Scientist: How does a nanobody grip a helical surface where greasy side chains lie among charged ones? That is the problem posed by our target, the anti-sigma-28 factor FlgM C-terminal domain-containing protein from a Calditrichota bacterium.

The target sequence: MKKLISENTIEELYNSGKMRLEVDMADTIVTPQAQNSAQKLGVELVEIKTKSKVSYADKQKIINEVQKHFSGGRFSKSKIENAIHNVLAGLNDLS

The starting nanobody: QVQLVESGGGLVQAGGSLRLSCAASRSISSFFRMGWYRQAPGKQRELVADIDILGSTNYADSVKGRFTIARDNAKNTAYLQMNSLKPEDTAVYYCNAPYDPSRGYQLWGQGTQVTVSS

A model of the two together, with the target as the first chain:
């Protein structure tokens, strides 16, 4: 699921004194209201590309594969979820 | 960049033991699986042993009962204990670590030579 940048997100940044927000458009939805608010408040939206070799869709596919691999009731739900967390952490470090 | 560094290979007499190590430059707790493959001259690369992220192991029939694989997450290292070595075990041993079950994202070591003399 993509991250959401809303008008409130921009306002909170502005109120904290931050005037720059880096956005990876492959993983983020910026609402029209957020774009308008950033322009009005002078908050710079800077498009970046994550160096990760693993797409968001591939991460979701891998989550499903890990769950399927350990299906059959031998492992607790929490153990499988922790394994998924660790796999995702490793995938995020591919750069 | 993540790297796998193998060590522990060498020359050993038949019946002897060696322990191979595969040290990762990052946490091995994030690899879905770690294991060893081997390739002897004129033969295809074959799986020797692997261990998945939850500790389940798999061994080639030719090494069952003689080889043991383990992961040590605290040391970021996987180990292959090789006992009762035979000349037929002579090969280059390669460490392999897929991040995902389908091996779409994986690492290979450069290989270490194991030679078992009679």
């Amino acid at each position: 699921m993509k991250k959401l940048i809303s008008e409130n997100t921009i306002e909170e940044l502005y109120n904290s004194g931050k005037m720059r927000l880096e956005v990876d458009m492959a993983d983020t939805i910026v609402t029209p209201q957020a774009q308008n608010s950033a322009q009005k408040l002078g908050v710079e939206l800077v498009e970046i590309k994550t160096k990760s070799k693993v797409s968001y869709a591939d991460k979701q596919k891998i989550i499903n594969e890990v769950q399927k691999h350990f299906s059959g009731g031998r492992f607790s739900k929490s153990k499988i979820e922790n394994a998924i967390h660790n796999v995702l952490a490793g995938l995020n470090d591919l750069s | 960049q993540v790297q796998l560094v193998e060590s522990g290979g060498g020359l050993v007499q038949a019946g002897g033991s060696l322990r191979l190590s595969c040290a990762a430059s990052r946490s091995i707790s994030s690899f879905f699986r770690m294991g060893w493959y081997r390739q002897a001259p004129g033969k295809q690369r074959e799986l020797v042993a692997d261990i998945d992220i939850l500790g389940s192991t798999n061994y080639a029939d030719s090494v069952k009962g003689r080889f043991t694989i383990a992961r040590d997450n605290a040391k970021n290292t996987a180990y292959l204990q090789m006992n009762s070595l035979k000349p037929e075990d002579t090969a280059v041993y390669y460490c392999n670590a897929p991040y995902d079950p389908s091996r779409g994202y994986q690492l290979w070591g450069q290989g270490t030579q194991v030679t078992v003399s009679s």

Colleague: Every structure and outcome here comes from computational prediction, with nothing measured in an assay. Numbering runs sequentially along each chain, without an antibody scheme, and all mutations are in the binder.

Scientist: Leu54 in CDR2 sits against the target's Phe70, Phe75 and Ala83. How is binding affected by Leu54Asn?

Colleague: Very negatively, in the prediction, and no reliable pose emerges. A polar amide is probably a poor substitute for leucine in that oily patch.

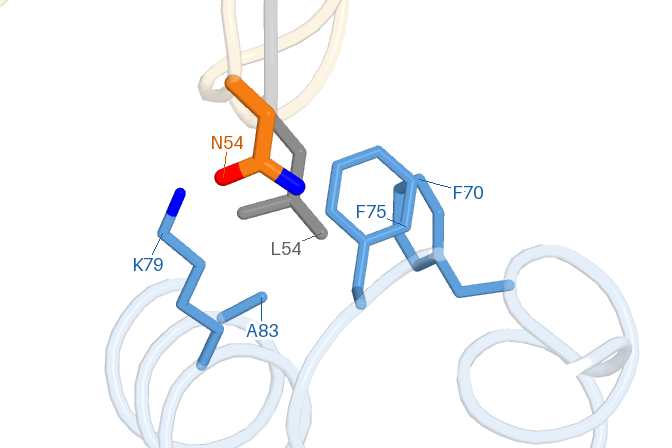
Leu54Asn laid onto the earlier pose near target Phe70, Phe75 and Ala83, with the old side chain gray, the new one orange and target residues blue. Throughout, dashed lines are the polar contacts of just the one model drawn; a bond that most other predictions lack is treated as absent in the text.

Scientist: In CDR3, Tyr99 touches target Gly90, Leu91 and Leu94, while Tyr105 touches Val54, Ile62, Leu91 and Leu94 and hydrogen-bonds to Asp58. Does Tyr99Val with Tyr105Thr give the target a stronger partner?

Colleague: No, a weaker one is predicted, with uncertain docking. Both replacements are short and probably cover less hydrophobic surface, though their effects can't be separated.

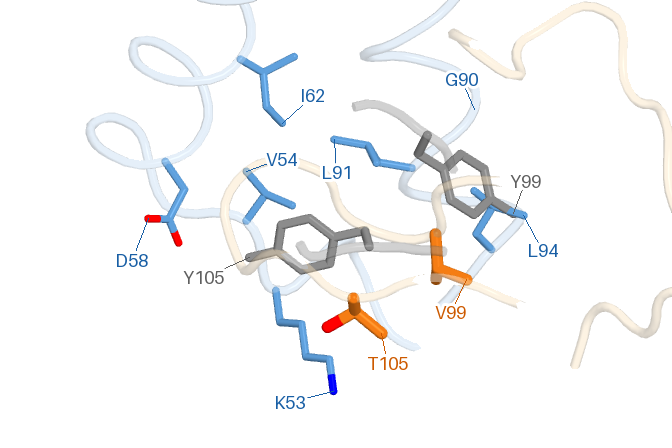
Tyr99Val and Tyr105Thr near target Val54, Asp58, Ile62, Leu91 and Leu94.

Scientist: Phe32 in CDR1 lies against target Val66, His69 and Phe70. Does Phe32Pro, combined with Leu54Asn at the phenylalanine patch, make a better binder?

Colleague: No, a far worse one is expected, and its placement is unresolved. Proline removes an aromatic ring and constrains the backbone, but Leu54Asn was very damaging alone, so this says little about position 32.

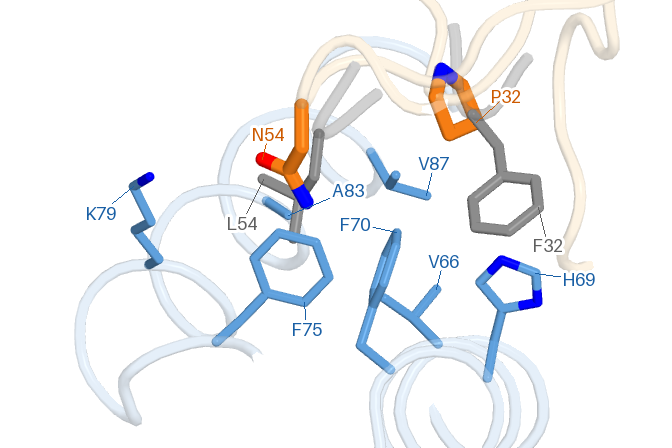
Phe32Pro and Leu54Asn laid onto the earlier pose near target Val66, His69, Phe70 and Phe75.

Scientist: Pro98 and Gly104 in CDR3 have no consistent contact with the target. What do Pro98Ala and Gly104Ala do to binding?

Colleague: They improve predicted binding, and this variant becomes the running best. Neither alanine makes steady contact, although binder Phe32 now also reaches target Val87. The loop may settle into a more suitable shape, but the contacts don't establish that, or which mutation matters.

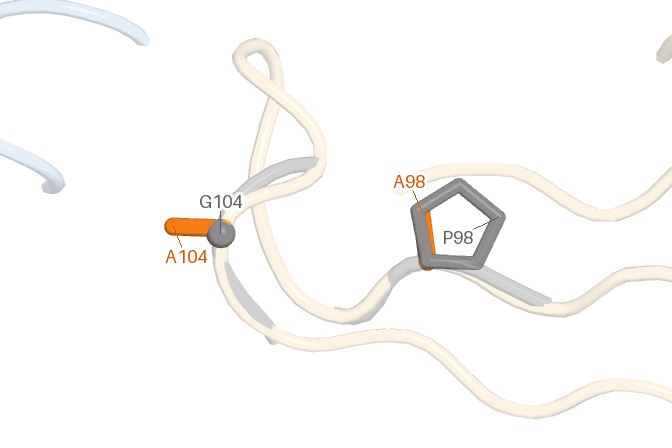
Pro98Ala and Gly104Ala, with no target residue close enough to be drawn.

Scientist: Arg33 in CDR1 grazes target His69, and Tyr105 still has its hydrophobic neighbours and its bond to Asp58. Is Arg33Val with Tyr105Lys a stronger partner than the running best?

Colleague: No, a much weaker one by prediction, with no dependable pose. Lysine might seem to suit Asp58, but it brings charge to a largely nonpolar patch and gives up the ring. Arg33Val could also contribute.

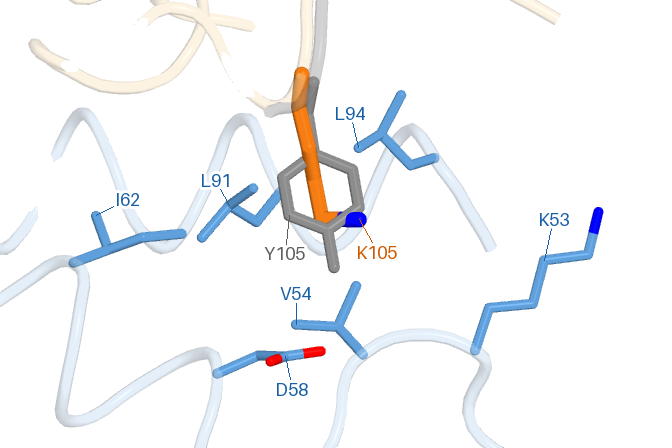
Tyr105Lys near target Val54, Asp58, Ile62, Leu91 and Leu94.

Scientist: Tyr99 rests on target Gly90, Leu91 and Leu94. Does Tyr99Arg make this a better binder?

Colleague: No, it's predicted to be about the same, so it isn't kept. Arginine retains both leucines, perhaps because its long hydrocarbon stem substitutes for the ring. The Gly90 contact goes, as do binder Phe32's contact with Val87 and binder Ser30's hydrogen bond to the target's Asn86 backbone.

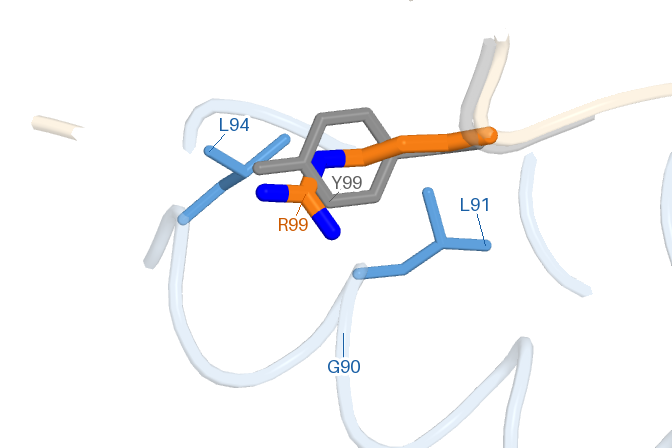
Tyr99Arg beside target Gly90, Leu91 and Leu94.

Scientist: In CDR2, Asp52 hydrogen-bonds to target His69 and touches Phe70, while Ile53 meets Phe70 and Ala83. How is binding affected by Asp52Ser with Ile53Leu?

Colleague: Computed binding falls sharply, and the pose becomes uncertain. Serine may be too short for the hydrogen bond, or leucine's different branching may fit badly. This variant can't distinguish those explanations.

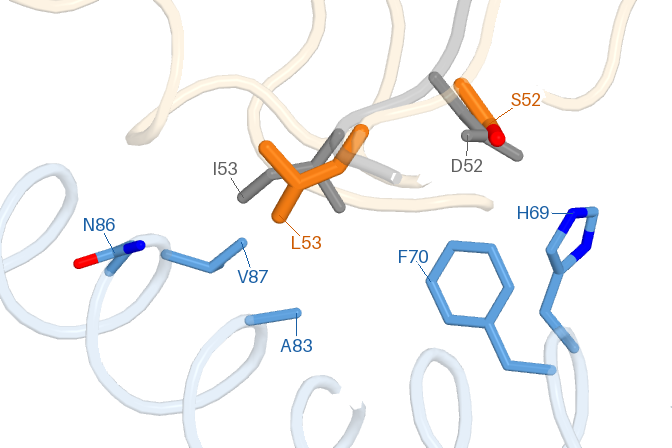
Asp52Ser and Ile53Leu near target His69, Phe70 and Ala83.

Scientist: Ser29 in CDR1 only brushes target Asn86, and Tyr99 covers Gly90 and the two leucines. Would Ser29Gly with Tyr99Thr give the target a stronger partner?

Colleague: No, a far weaker one is predicted. The pose shifts, Thr99 holds only Leu91, and Gly29 skims Asn86, Ala89 and Gly90. Binder Ser30 and Ser102 lose their hydrogen bonds to target Asn86 and Glu65. Since arginine was tolerated, position 99 may need length, although the glycine could share the blame.

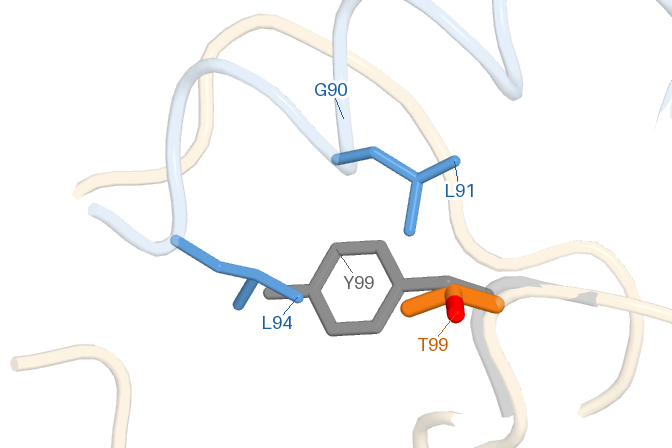
Tyr99Thr beside target Gly90, Leu91 and Leu94.

Scientist: Ser29 is barely in contact with target Asn86, whereas Ser30 bonds to its backbone. Do Ser29Ala and Ser30Asn make a better binder?

Colleague: No, predicted binding is essentially unchanged, and both serines stay. Ala29 still grazes Asn86, while Asn30 rests against Asn86 and Gly90 without the hydrogen bond. That bond appears replaceable.

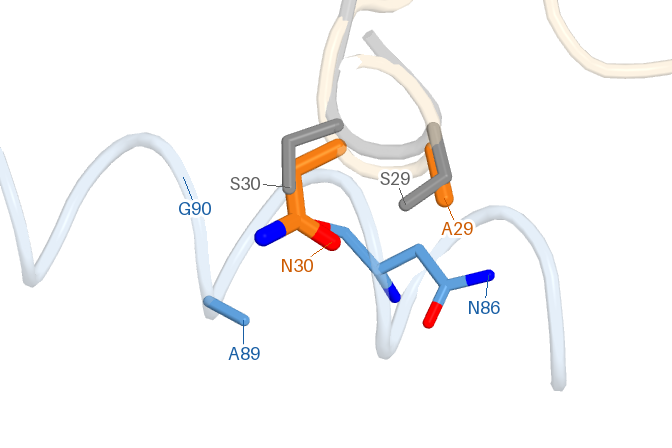
Ser29Ala and Ser30Asn near target Asn86, Ala89 and Gly90.

Scientist: Phe32 contacts target Val66, His69, Phe70 and Val87, and Leu54 contacts Phe70, Phe75 and Ala83. How does binding respond to Phe32Tyr with Leu54Phe?

Colleague: Very negatively, as modelled, with no trustworthy docking. The added hydroxyl may be buried without a partner, or the larger ring at 54 may crowd its neighbours. Either would suggest a close fit in this region.

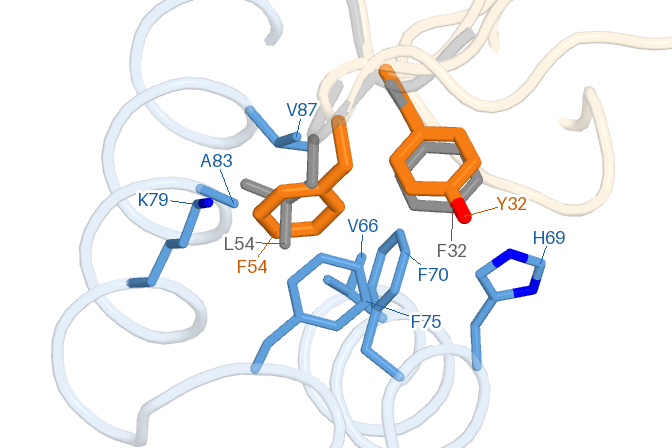
Phe32Tyr and Leu54Phe near target Val66, His69, Phe70, Phe75 and Val87.

Scientist: Arg33 makes only glancing contact with target His69. Does Arg33Phe give the target a stronger partner?

Colleague: Yes, a stronger one is predicted, and it joins the two alanines in the running best. Phe33 lies against His69, and binder Ser56 gains a hydrogen bond to target Arg74. A flat, neutral ring probably suits the histidine better than a flexible, positive side chain.

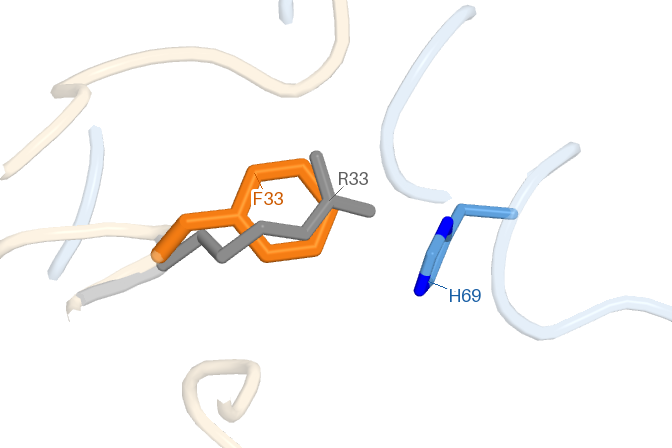
Arg33Phe beside target His69.

Scientist: In this running best, Ser30 just skims target Asn86 and Gly90, and Ser102 in CDR3 hydrogen-bonds to Glu65. Do Ser30Leu and Ser102Gly make a better binder?

Colleague: No, it's computed to be much the same, so neither is kept. Leu30 presses against Asn86 and Gly90, and binder Arg26 regains a salt bridge to target Asp93 that the starting design had. Gly102 loses the bond to Glu65. These changes may offset each other, or may all matter little.

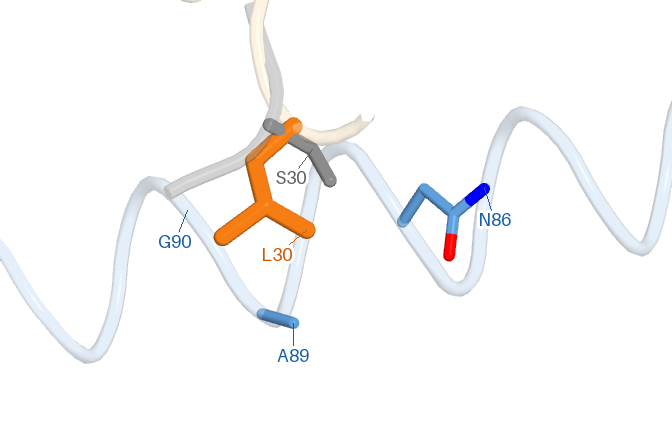
Ser30Leu near target Asn86, Ala89 and Gly90.

Scientist: Take Ser30 again, lightly touching target Asn86 and Gly90, and Tyr105, spanning Val54, Ile62, Leu91 and Leu94 with its bond to Asp58. How is binding affected by Ser30Ala with Tyr105Lys?

Colleague: Predicted binding drops a long way. Ala30 has the same faint contacts, but Lys105 keeps only Leu94 and forms no salt bridge with Asp58. Binder Ser102 also loses its bond to Glu65. Lost packing at 105 is the likeliest cause, consistent with the earlier lysine variant, though neither isolates it.

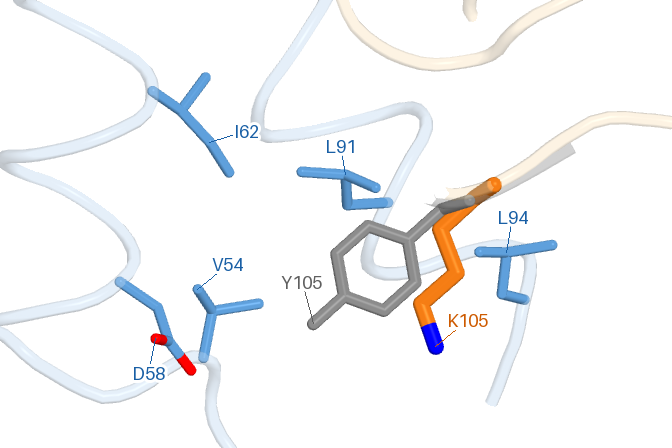
Tyr105Lys near target Val54, Asp58, Ile62, Leu91 and Leu94.

Scientist: Asp52 bonds to target His69 and touches Phe70. Is Asp52Phe a stronger partner than the running best?

Colleague: No, a weaker one is expected. Phe52 contacts both rings but cannot make the hydrogen bond. Binder Phe32 loses target Val87, Phe33 loses His69, and Ser56 loses Arg74. The Arg26 salt bridge returns and Leu54 reaches target Ile80, without making up the difference. The bulky ring probably disturbs its neighbours' fit.

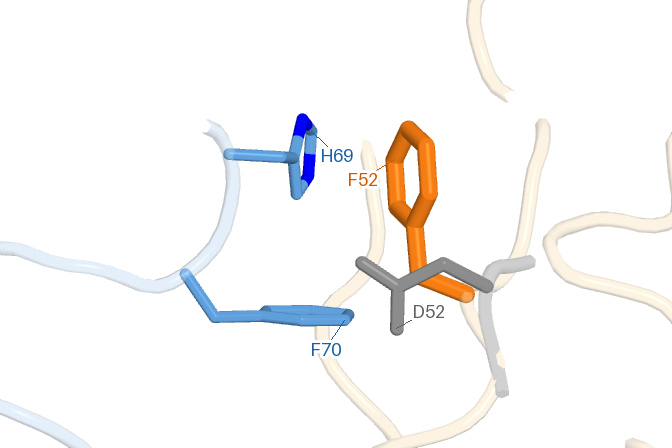
Asp52Phe beside target His69 and Phe70.

Scientist: Ile28 in CDR1 hardly touches target Asp93, and Asp52 still engages His69 and Phe70. Does Ile28Thr with Asp52Ser make a better binder?

Colleague: No, the prediction is about level, and the running best stands. Thr28 remains marginal, and Ser52 keeps Phe70, while the bonds to target His69 and Arg74 disappear. So bulk seems a better explanation for the Asp52Phe result than its lost hydrogen bond. This also casts suspicion on Ile53Leu in the earlier pair, though that variant lacked Phe33.

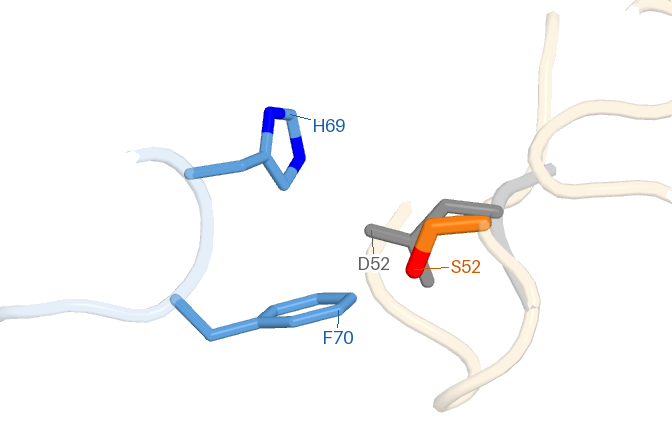
Asp52Ser beside target His69 and Phe70.

Scientist: Ser30 grazes target Asn86 and Gly90, and Tyr105 sits on Val54, Ile62, Leu91 and Leu94 while bonding to Asp58. How is binding affected by Ser30Gly with Tyr105Phe?

Colleague: Positively, in the prediction, making this the running best. Gly30 lightly touches Asn86, Val87 and Gly90. Phe105 lies against Val54, Asp58, Ile62 and Leu94, giving up Leu91 and the hydrogen bond. The ring appears to matter more than its hydroxyl, and glycine may let CDR1 settle, but neither mutation can be credited alone.

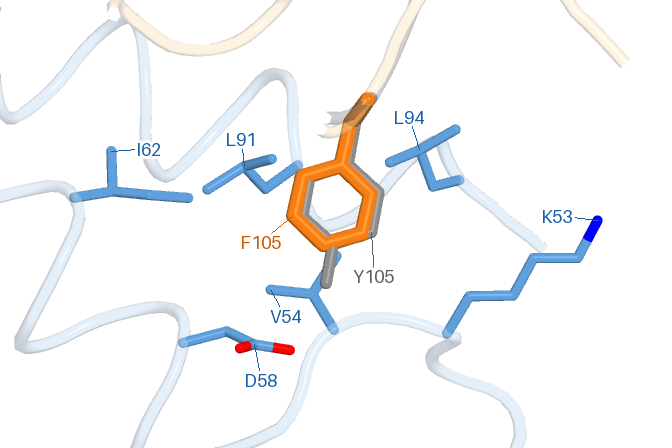
Tyr105Phe near target Val54, Asp58, Ile62, Leu91 and Leu94.

Scientist: Which design is best overall?

Colleague: That one, carrying Ser30Gly, Arg33Phe, Pro98Ala, Gly104Ala and Tyr105Phe. It is predicted to bind far better than the starting nanobody, with a confidently modelled interface.

Its sequence: QVQLVESGGGLVQAGGSLRLSCAASRSISGFFFMGWYRQAPGKQRELVADIDILGSTNYADSVKGRFTIARDNAKNTAYLQMNSLKPEDTAVYYCNAAYDPSRAFQLWGQGTQVTVSS

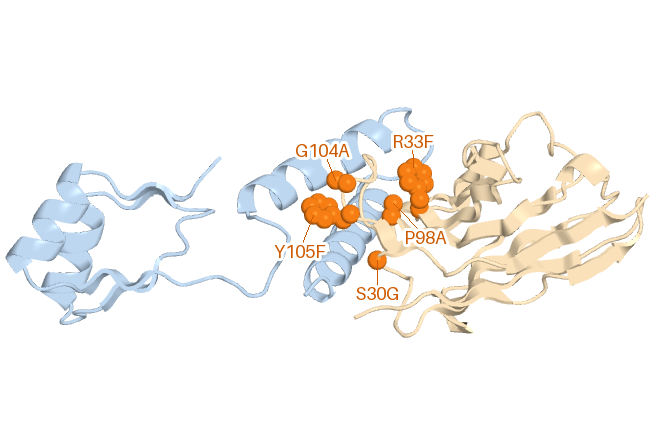
The whole final complex, with the target pale blue, the binder pale orange and side chains that differ from the start as orange spheres.

Scientist: What does this target want from a binder?

Colleague: The predictions favor well-fitted hydrophobic side chains in two areas. Binder Phe32, Ile53 and Leu54 surround target Phe70, with Phe33 against neighbouring His69. In CDR3, they favor an aromatic ring at 105, over target Val54, Ile62 and Leu94, and a long side chain at 99, over Leu91 and Leu94. Alanines at 98 and 104 help as a pair, apparently indirectly.

Position 52 seems best kept small, as aspartate or serine. Position 30 tolerates variety, and individual hydrogen bonds often appear dispensable. The predictions argue against asparagine at 54 and phenylalanine at 52. Less certainly, because they came in pairs, they disfavor lysine at 105, short residues at 99 or 105, and reshaping or enlarging the side chains at 32, 53 and 54.